Interviewer: The target is the bacterial monooxygenase ydhR, and the binder is a nanobody.

Target: MSVILQFDFELPPEVLGDALTASAQDLAKSITQEPGFIAKIWTENLQTGDAGGLYLFEDEASALKYAEMHSVRAVQMGGVNPRFKIYTVNKTLSGITSGDKFTRILAE

Starting nanobody: QWQLVESGGGLVQAGGSLRLSCTASGRDFIIPLAGWYRQTAGNEREWVAYIFLNGIPIYADSVKGRFTISRDNAKNTVYLQMNSLKPEDTAVYYCAAYFTDKYGRRLGSKHRSWGQGTPVTVSS

Co-folded model of the target and the binder:
Amino acid sequence: MSVILQFDFELPPEVLGDALTASAQDLAKSITQEPGFIAKIWTENLQTGDAGGLYLFEDEASALKYAEMHSVRAVQMGGVNPRFKIYTVNKTLSGITSGDKFTRILAE
Amino acid sequence: QWQLVESGGGLVQAGGSLRLSCTASGRDFIIPLAGWYRQTAGNEREWVAYIFLNGIPIYADSVKGRFTISRDNAKNTVYLQMNSLKPEDTAVYYCAAYFTDKYGRRLGSKHRSWGQGTPVTVSS
Repeated sequence: MSVILQFDFELPPEVLGDALTASAQDLAKSITQEPGFIAKIWTENLQTGDAGGLYLFEDEASALKYAEMHSVRAVQMGGVNPRFKIYTVNKTLSGITSGDKFTRILAE
Repeated sequence: QWQLVESGGGLVQAGGSLRLSCTASGRDFIIPLAGWYRQTAGNEREWVAYIFLNGIPIYADSVKGRFTISRDNAKNTVYLQMNSLKPEDTAVYYCAAYFTDKYGRRLGSKHRSWGQGTPVTVSS
């Protein structure tokens, strides 16, 4: 069953936004090759420095393996306080709240 | 207690060079990210450069090609080599660092630790 991985860490705001977009192209491409990877929404707060993403993985085992590796990689890339949680999706409630529209922000 | 001590500031003629040092004191930490900021009177601190744990540097556009940041992890020291200095580089330079345990978990109650600053004056 597909799961959501929420992976977060902190970086200085100066390295987020456009700076991150410019510097993380190869990382983003490499993430698409991870075993069990389906999708990622990159998230950031330019005021606080919180950064990370919401990932969709094919199963919990794949998500956990990635999260353990990325916790080490994130520190090497300067991330502070790497942390993650893995969730299943409540399809009934997500359907009622139009969860399928979550990605509309990408077309805006 | 983790403390950052800067040194190397001073007065230099335009076109000259200075090397700033910042040493972290204490134990049982790593520094995933360290760097330099600068501040002129009446303004917010401006980011200058960062260096990651793996040694990769990043720079603000205003200093690219002139400044080089490096680190010596054995000495817990970060350096800023400033070449081709301009009067516009005149500021108080502050070292900043993030302290964590070996798993990247933040140590202490603050996101960043700051040094006390070292003044740099570049005369024309």

Which site are we considering?

Designer: A target patch that includes E10, P12, E14 and V15, residues T48 to D50, and the helix end and loop from V75 to P82. All structures and mutation effects here are computed predictions, not measurements. Numbering is sequential along each chain, with no antibody scheme.

Interviewer: The starting nanobody has no reliable pose, so its I30, in CDR1, has no assignable contacts. Does I30Y improve predicted binding?

Designer: No, it's roughly neutral. The tyrosine finds no consistent partner on the target, and the start remains the running best.

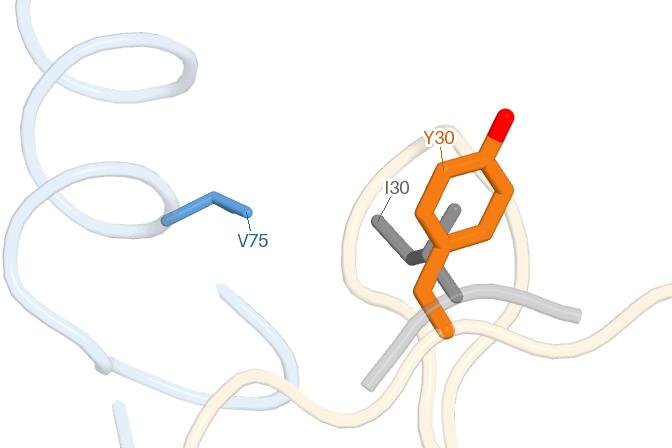
I30Y with target V75, showing the old side chain in gray, the new in orange and the target in blue. In every panel, a dashed line is a polar contact in that particular model; the discussion ignores those that don't recur across predictions.

Interviewer: The binder's Y98, in CDR3, likewise has no assignable contacts. Does Y98A give better predicted affinity?

Designer: Yes, far better, and it becomes the running best. Alanine only grazes target V80, so the gain probably comes from removing a ring that obstructs docking or distorts CDR3.

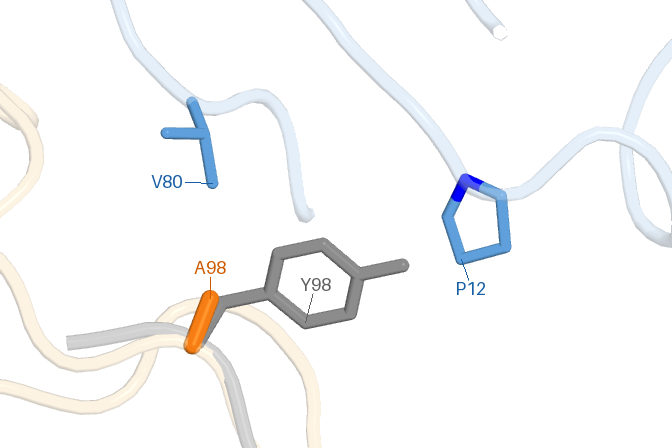
Y98A with target P12 and V80.

Interviewer: In CDR2, L53 rests against target V75 and Q76. Does L53G tend to improve or spoil binding?

Designer: It is predicted to spoil it badly. Glycine hardly reaches Q76, and the binder's N54 stops packing there too. The leucine may steady this whole turn.

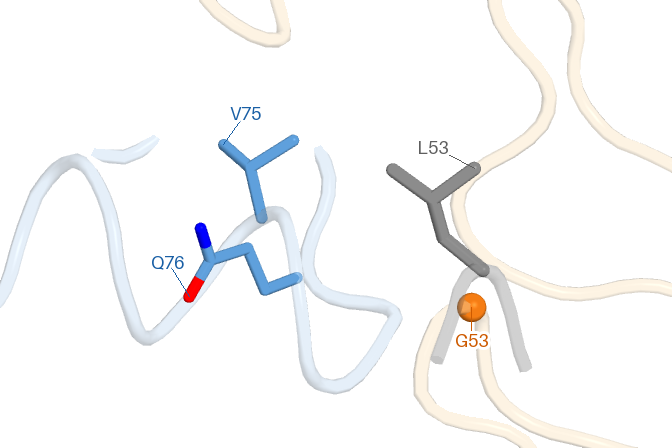
L53G with target V75 and Q76.

Interviewer: R106, in CDR3, forms a salt bridge with target E10, lies against V80 and N81, and has a backbone hydrogen bond to N81. Should we expect improvement from R106F?

Designer: No, expect a steep decline. No dependable pose remains, plausibly because phenylalanine cannot replace the charge pairing with E10.

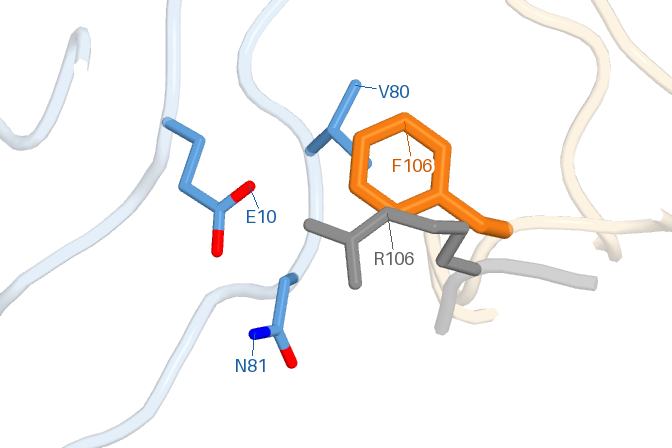
R106F with target E10, V80 and N81.

Interviewer: Back to the binder's L53, against target V75 and Q76. Does L53T improve, impair or maintain binding?

Designer: It is predicted to impair it. Threonine only brushes both residues, and the binder's N54 loses its packing and backbone hydrogen bond with Q76. The shorter side chain seems to lack leucine's reach.

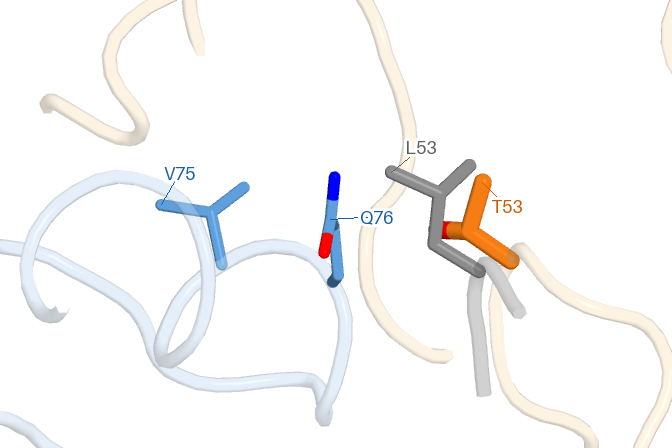
L53T with target V75 and Q76.

Interviewer: Does L53H, replacing that same leucine, sacrifice binding strength?

Designer: Yes, a great deal of predicted strength is lost. The nanobody no longer settles convincingly, suggesting that a flat, polar ring is a poor substitute for leucine's hydrophobic branches.

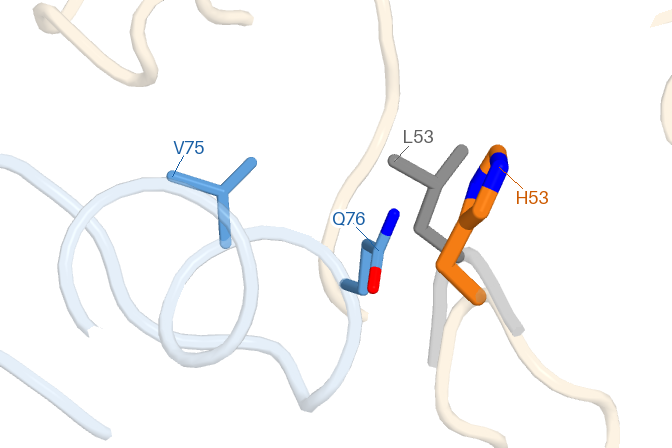
L53H with target V75 and Q76.

Interviewer: N54, in CDR2, lies against target Q76, and their backbones share a hydrogen bond. Does N54L improve binding?

Designer: No, it makes predicted binding worse. Leucine keeps the packing but loses the bond. Asparagine readily adopts unusual turn geometries, which may be what aligns the backbones.

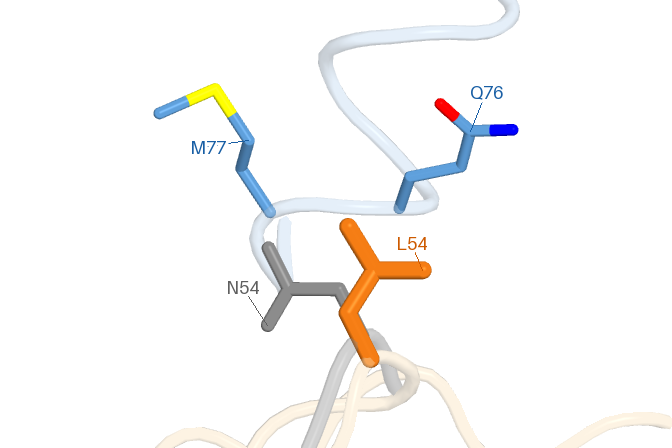
N54L with target Q76 and M77.

Interviewer: H111, in CDR3, lightly touches target E10 and T48. Does H111R give better affinity than the running best?

Designer: Yes, better predicted affinity, and it is carried forward with Y98A. Arginine lies along target E10, hydrogen-bonds to the T48 backbone and forms a salt bridge with D50. Its length and positive charge appear to suit this acidic patch.

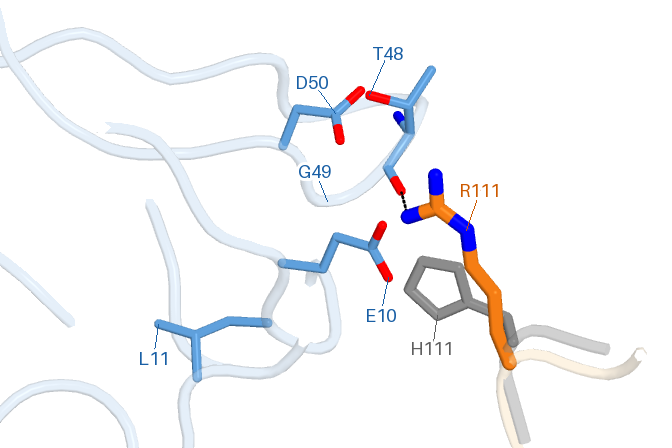
H111R with target E10, T48 and D50.

Interviewer: L33, in CDR1, sits against target P12 and G78. Does L33P tend to help or spoil binding?

Designer: The prediction is that it spoils it severely. Proline makes no lasting contact, and the binder's P32 loses target V75 and G78. Contacts shift elsewhere, including new salt bridges to target E10 and E14, without compensating. Proline probably both removes packing and bends the loop.

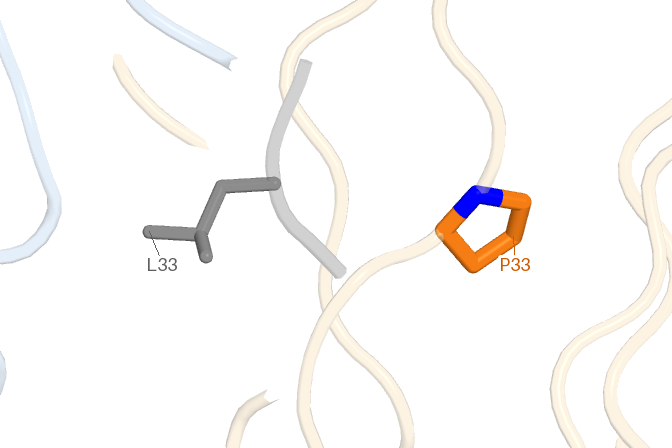
L33P, with the old binder laid onto the new pose.

Interviewer: I58, in CDR2, skims target V15 and A19. Should we expect I58V to improve the binder?

Designer: No, expect no meaningful change, so isoleucine stays. Valine still brushes V15, and such marginal contacts seem to tolerate one less carbon.

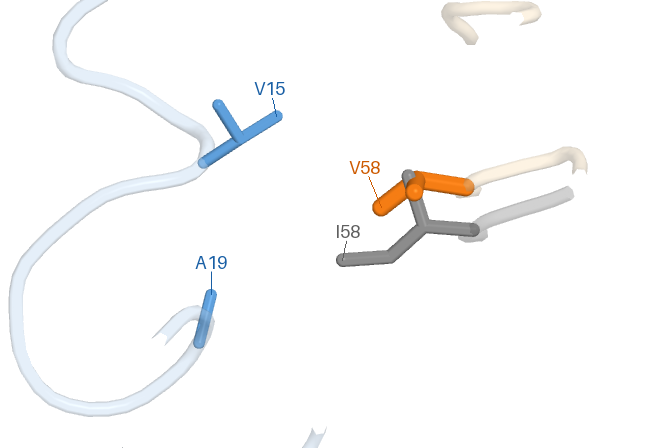
I58V with target V15 and A19.

Interviewer: F52, also in CDR2, presses on target M77. What is your estimate for F52A?

Designer: It likely improves modelled binding, and it joins the running best. Alanine still meets M77. The binder's W47 gains packing on target V15 and its R112 a salt bridge with E14, although its L53 leaves V75. Less bulk may let the nanobody seat more favorably.

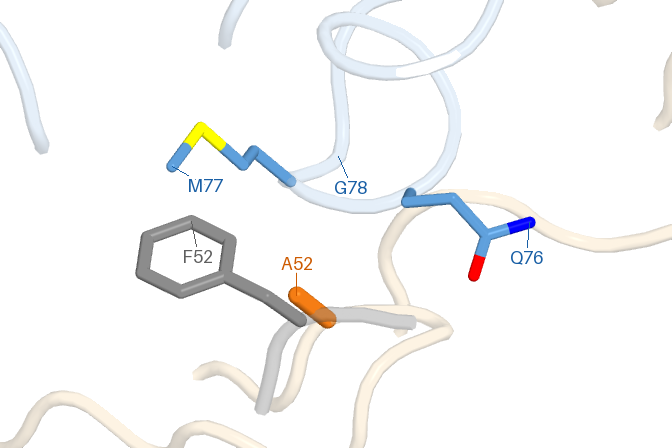
F52A with target Q76, M77 and G78.

Interviewer: With the binder's A52 now against target M77, does A52L sacrifice strength?

Designer: Yes, predicted strength falls. Leucine still contacts M77, the binder's L53 regains target V75, and its Y50 hydrogen-bonds to E14. But its W47 and I58 lose their packing on V15, and the R112 salt bridge goes. Hydrophobic bulk apparently undoes the better seating.

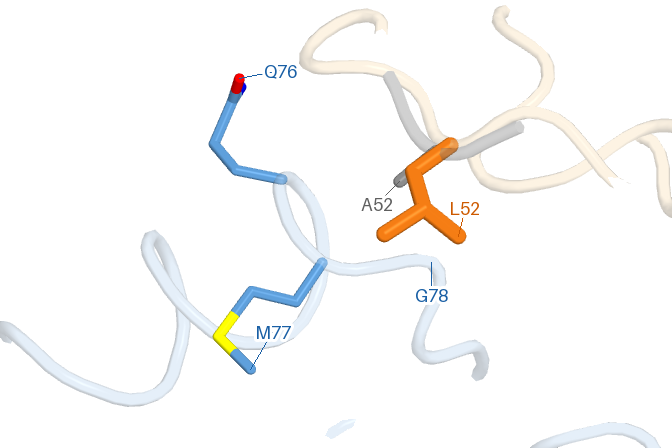
A52L with target Q76, M77 and G78.

Interviewer: P32, in CDR1, nestles against target V75, G78 and V80. Does P32W improve binding?

Designer: No, predicted binding is far worse. Tryptophan keeps only V75, probably because it is too large for the spot that compact proline fills.

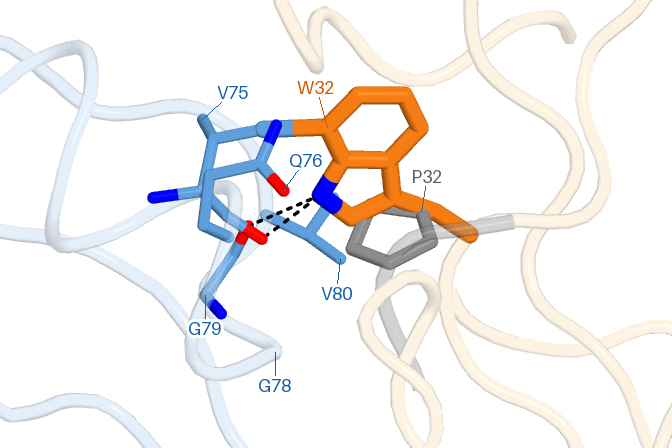
P32W with target V75, G78 and V80.

Interviewer: This trial returns to the binder's A52, on target M77. Does A52N give better affinity than the running best?

Designer: No, about equal predicted affinity, so alanine stays. Asparagine packs against M77 and hydrogen-bonds to its backbone. The binder's L53 regains target V75 while its W47 loses V15, so gains and losses may cancel.

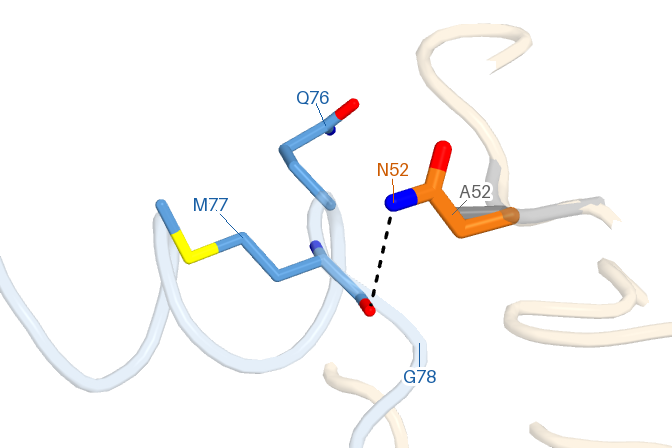
A52N with target Q76, M77 and G78.

Interviewer: G104, in CDR3, shares a backbone hydrogen bond with target N81. Does G104A tend to improve or spoil binding?

Designer: It is expected to spoil it greatly. That bond survives, but the binder's R106 loses its salt bridge with target E10 and its backbone bond to N81. Glycine may permit a loop shape that positions the arginine.

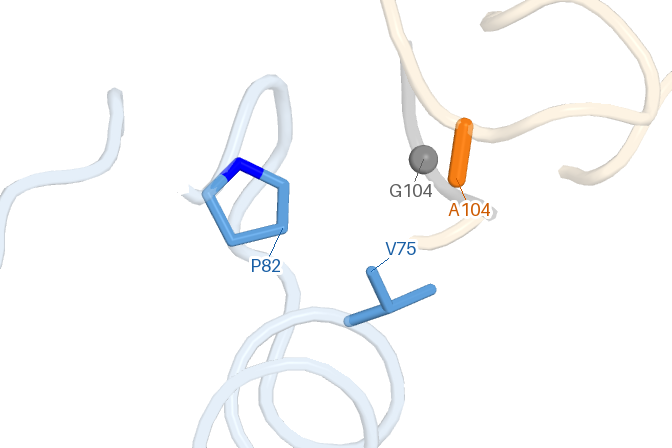
G104A with target V75 and P82.

Interviewer: In the running best, L53 packs against target Q76 alone. Should we expect improvement from L53P?

Designer: No, expect a large decline. Proline contacts target Q76 and G78, but the binder's N54 loses its backbone bond to Q76, its P32 loses V75 and its W47 loses V15. The rigid ring probably distorts the turn and shifts the interface.

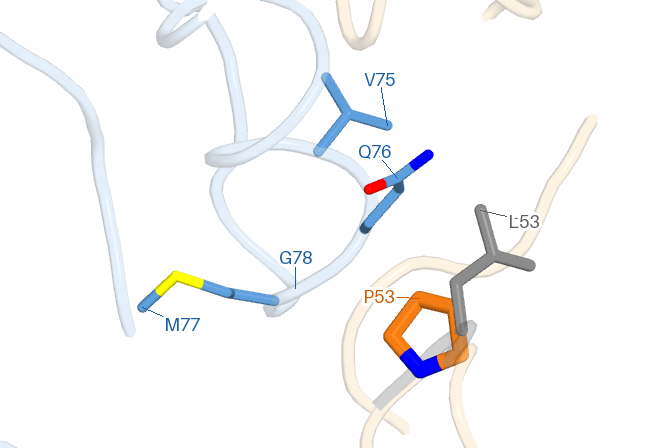
L53P with target V75, Q76, M77 and G78.

Interviewer: Which design ranks best overall?

Designer: The one carrying the mutations F52A, Y98A and H111R. It has a confidently modelled interface and is predicted to bind far better than the start.

Its sequence: QWQLVESGGGLVQAGGSLRLSCTASGRDFIIPLAGWYRQTAGNEREWVAYIALNGIPIYADSVKGRFTISRDNAKNTVYLQMNSLKPEDTAVYYCAAAFTDKYGRRLGSKRRSWGQGTPVTVSS

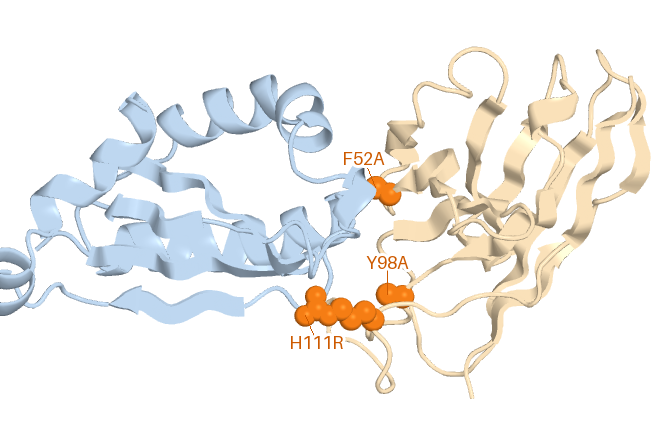
The whole final complex, with the target pale blue, the binder pale orange and side chains that differ from the start as orange spheres.

Interviewer: What does this target want from a binder?

Designer: The predictions favor close hydrophobic packing flanked by positive charge. In CDR1, compact P32 fits target V75, G78 and V80, while L33 covers P12 and G78. In CDR2, leucine at 53 beats every replacement tried, and asparagine at 54 supports the backbone bond to target Q76.

In CDR3, they favor arginines at 106 and 111, facing the acidic patch of target E10 and D50, and glycine at 104 beside target N81. The binder's Y37, W47, Y50 and R112 engage the target's P12, E14 and V15 region, and its T100 meets V80, though no trial tests these directly.

They also favor alanine over tyrosine at binder position 98, and alanine or asparagine at 52. They argue against bulky hydrophobic residues at 32 and 52, proline at 33 or 53, and even an added methyl group at 104, since a mutation can keep its own contact while costing its neighbors theirs.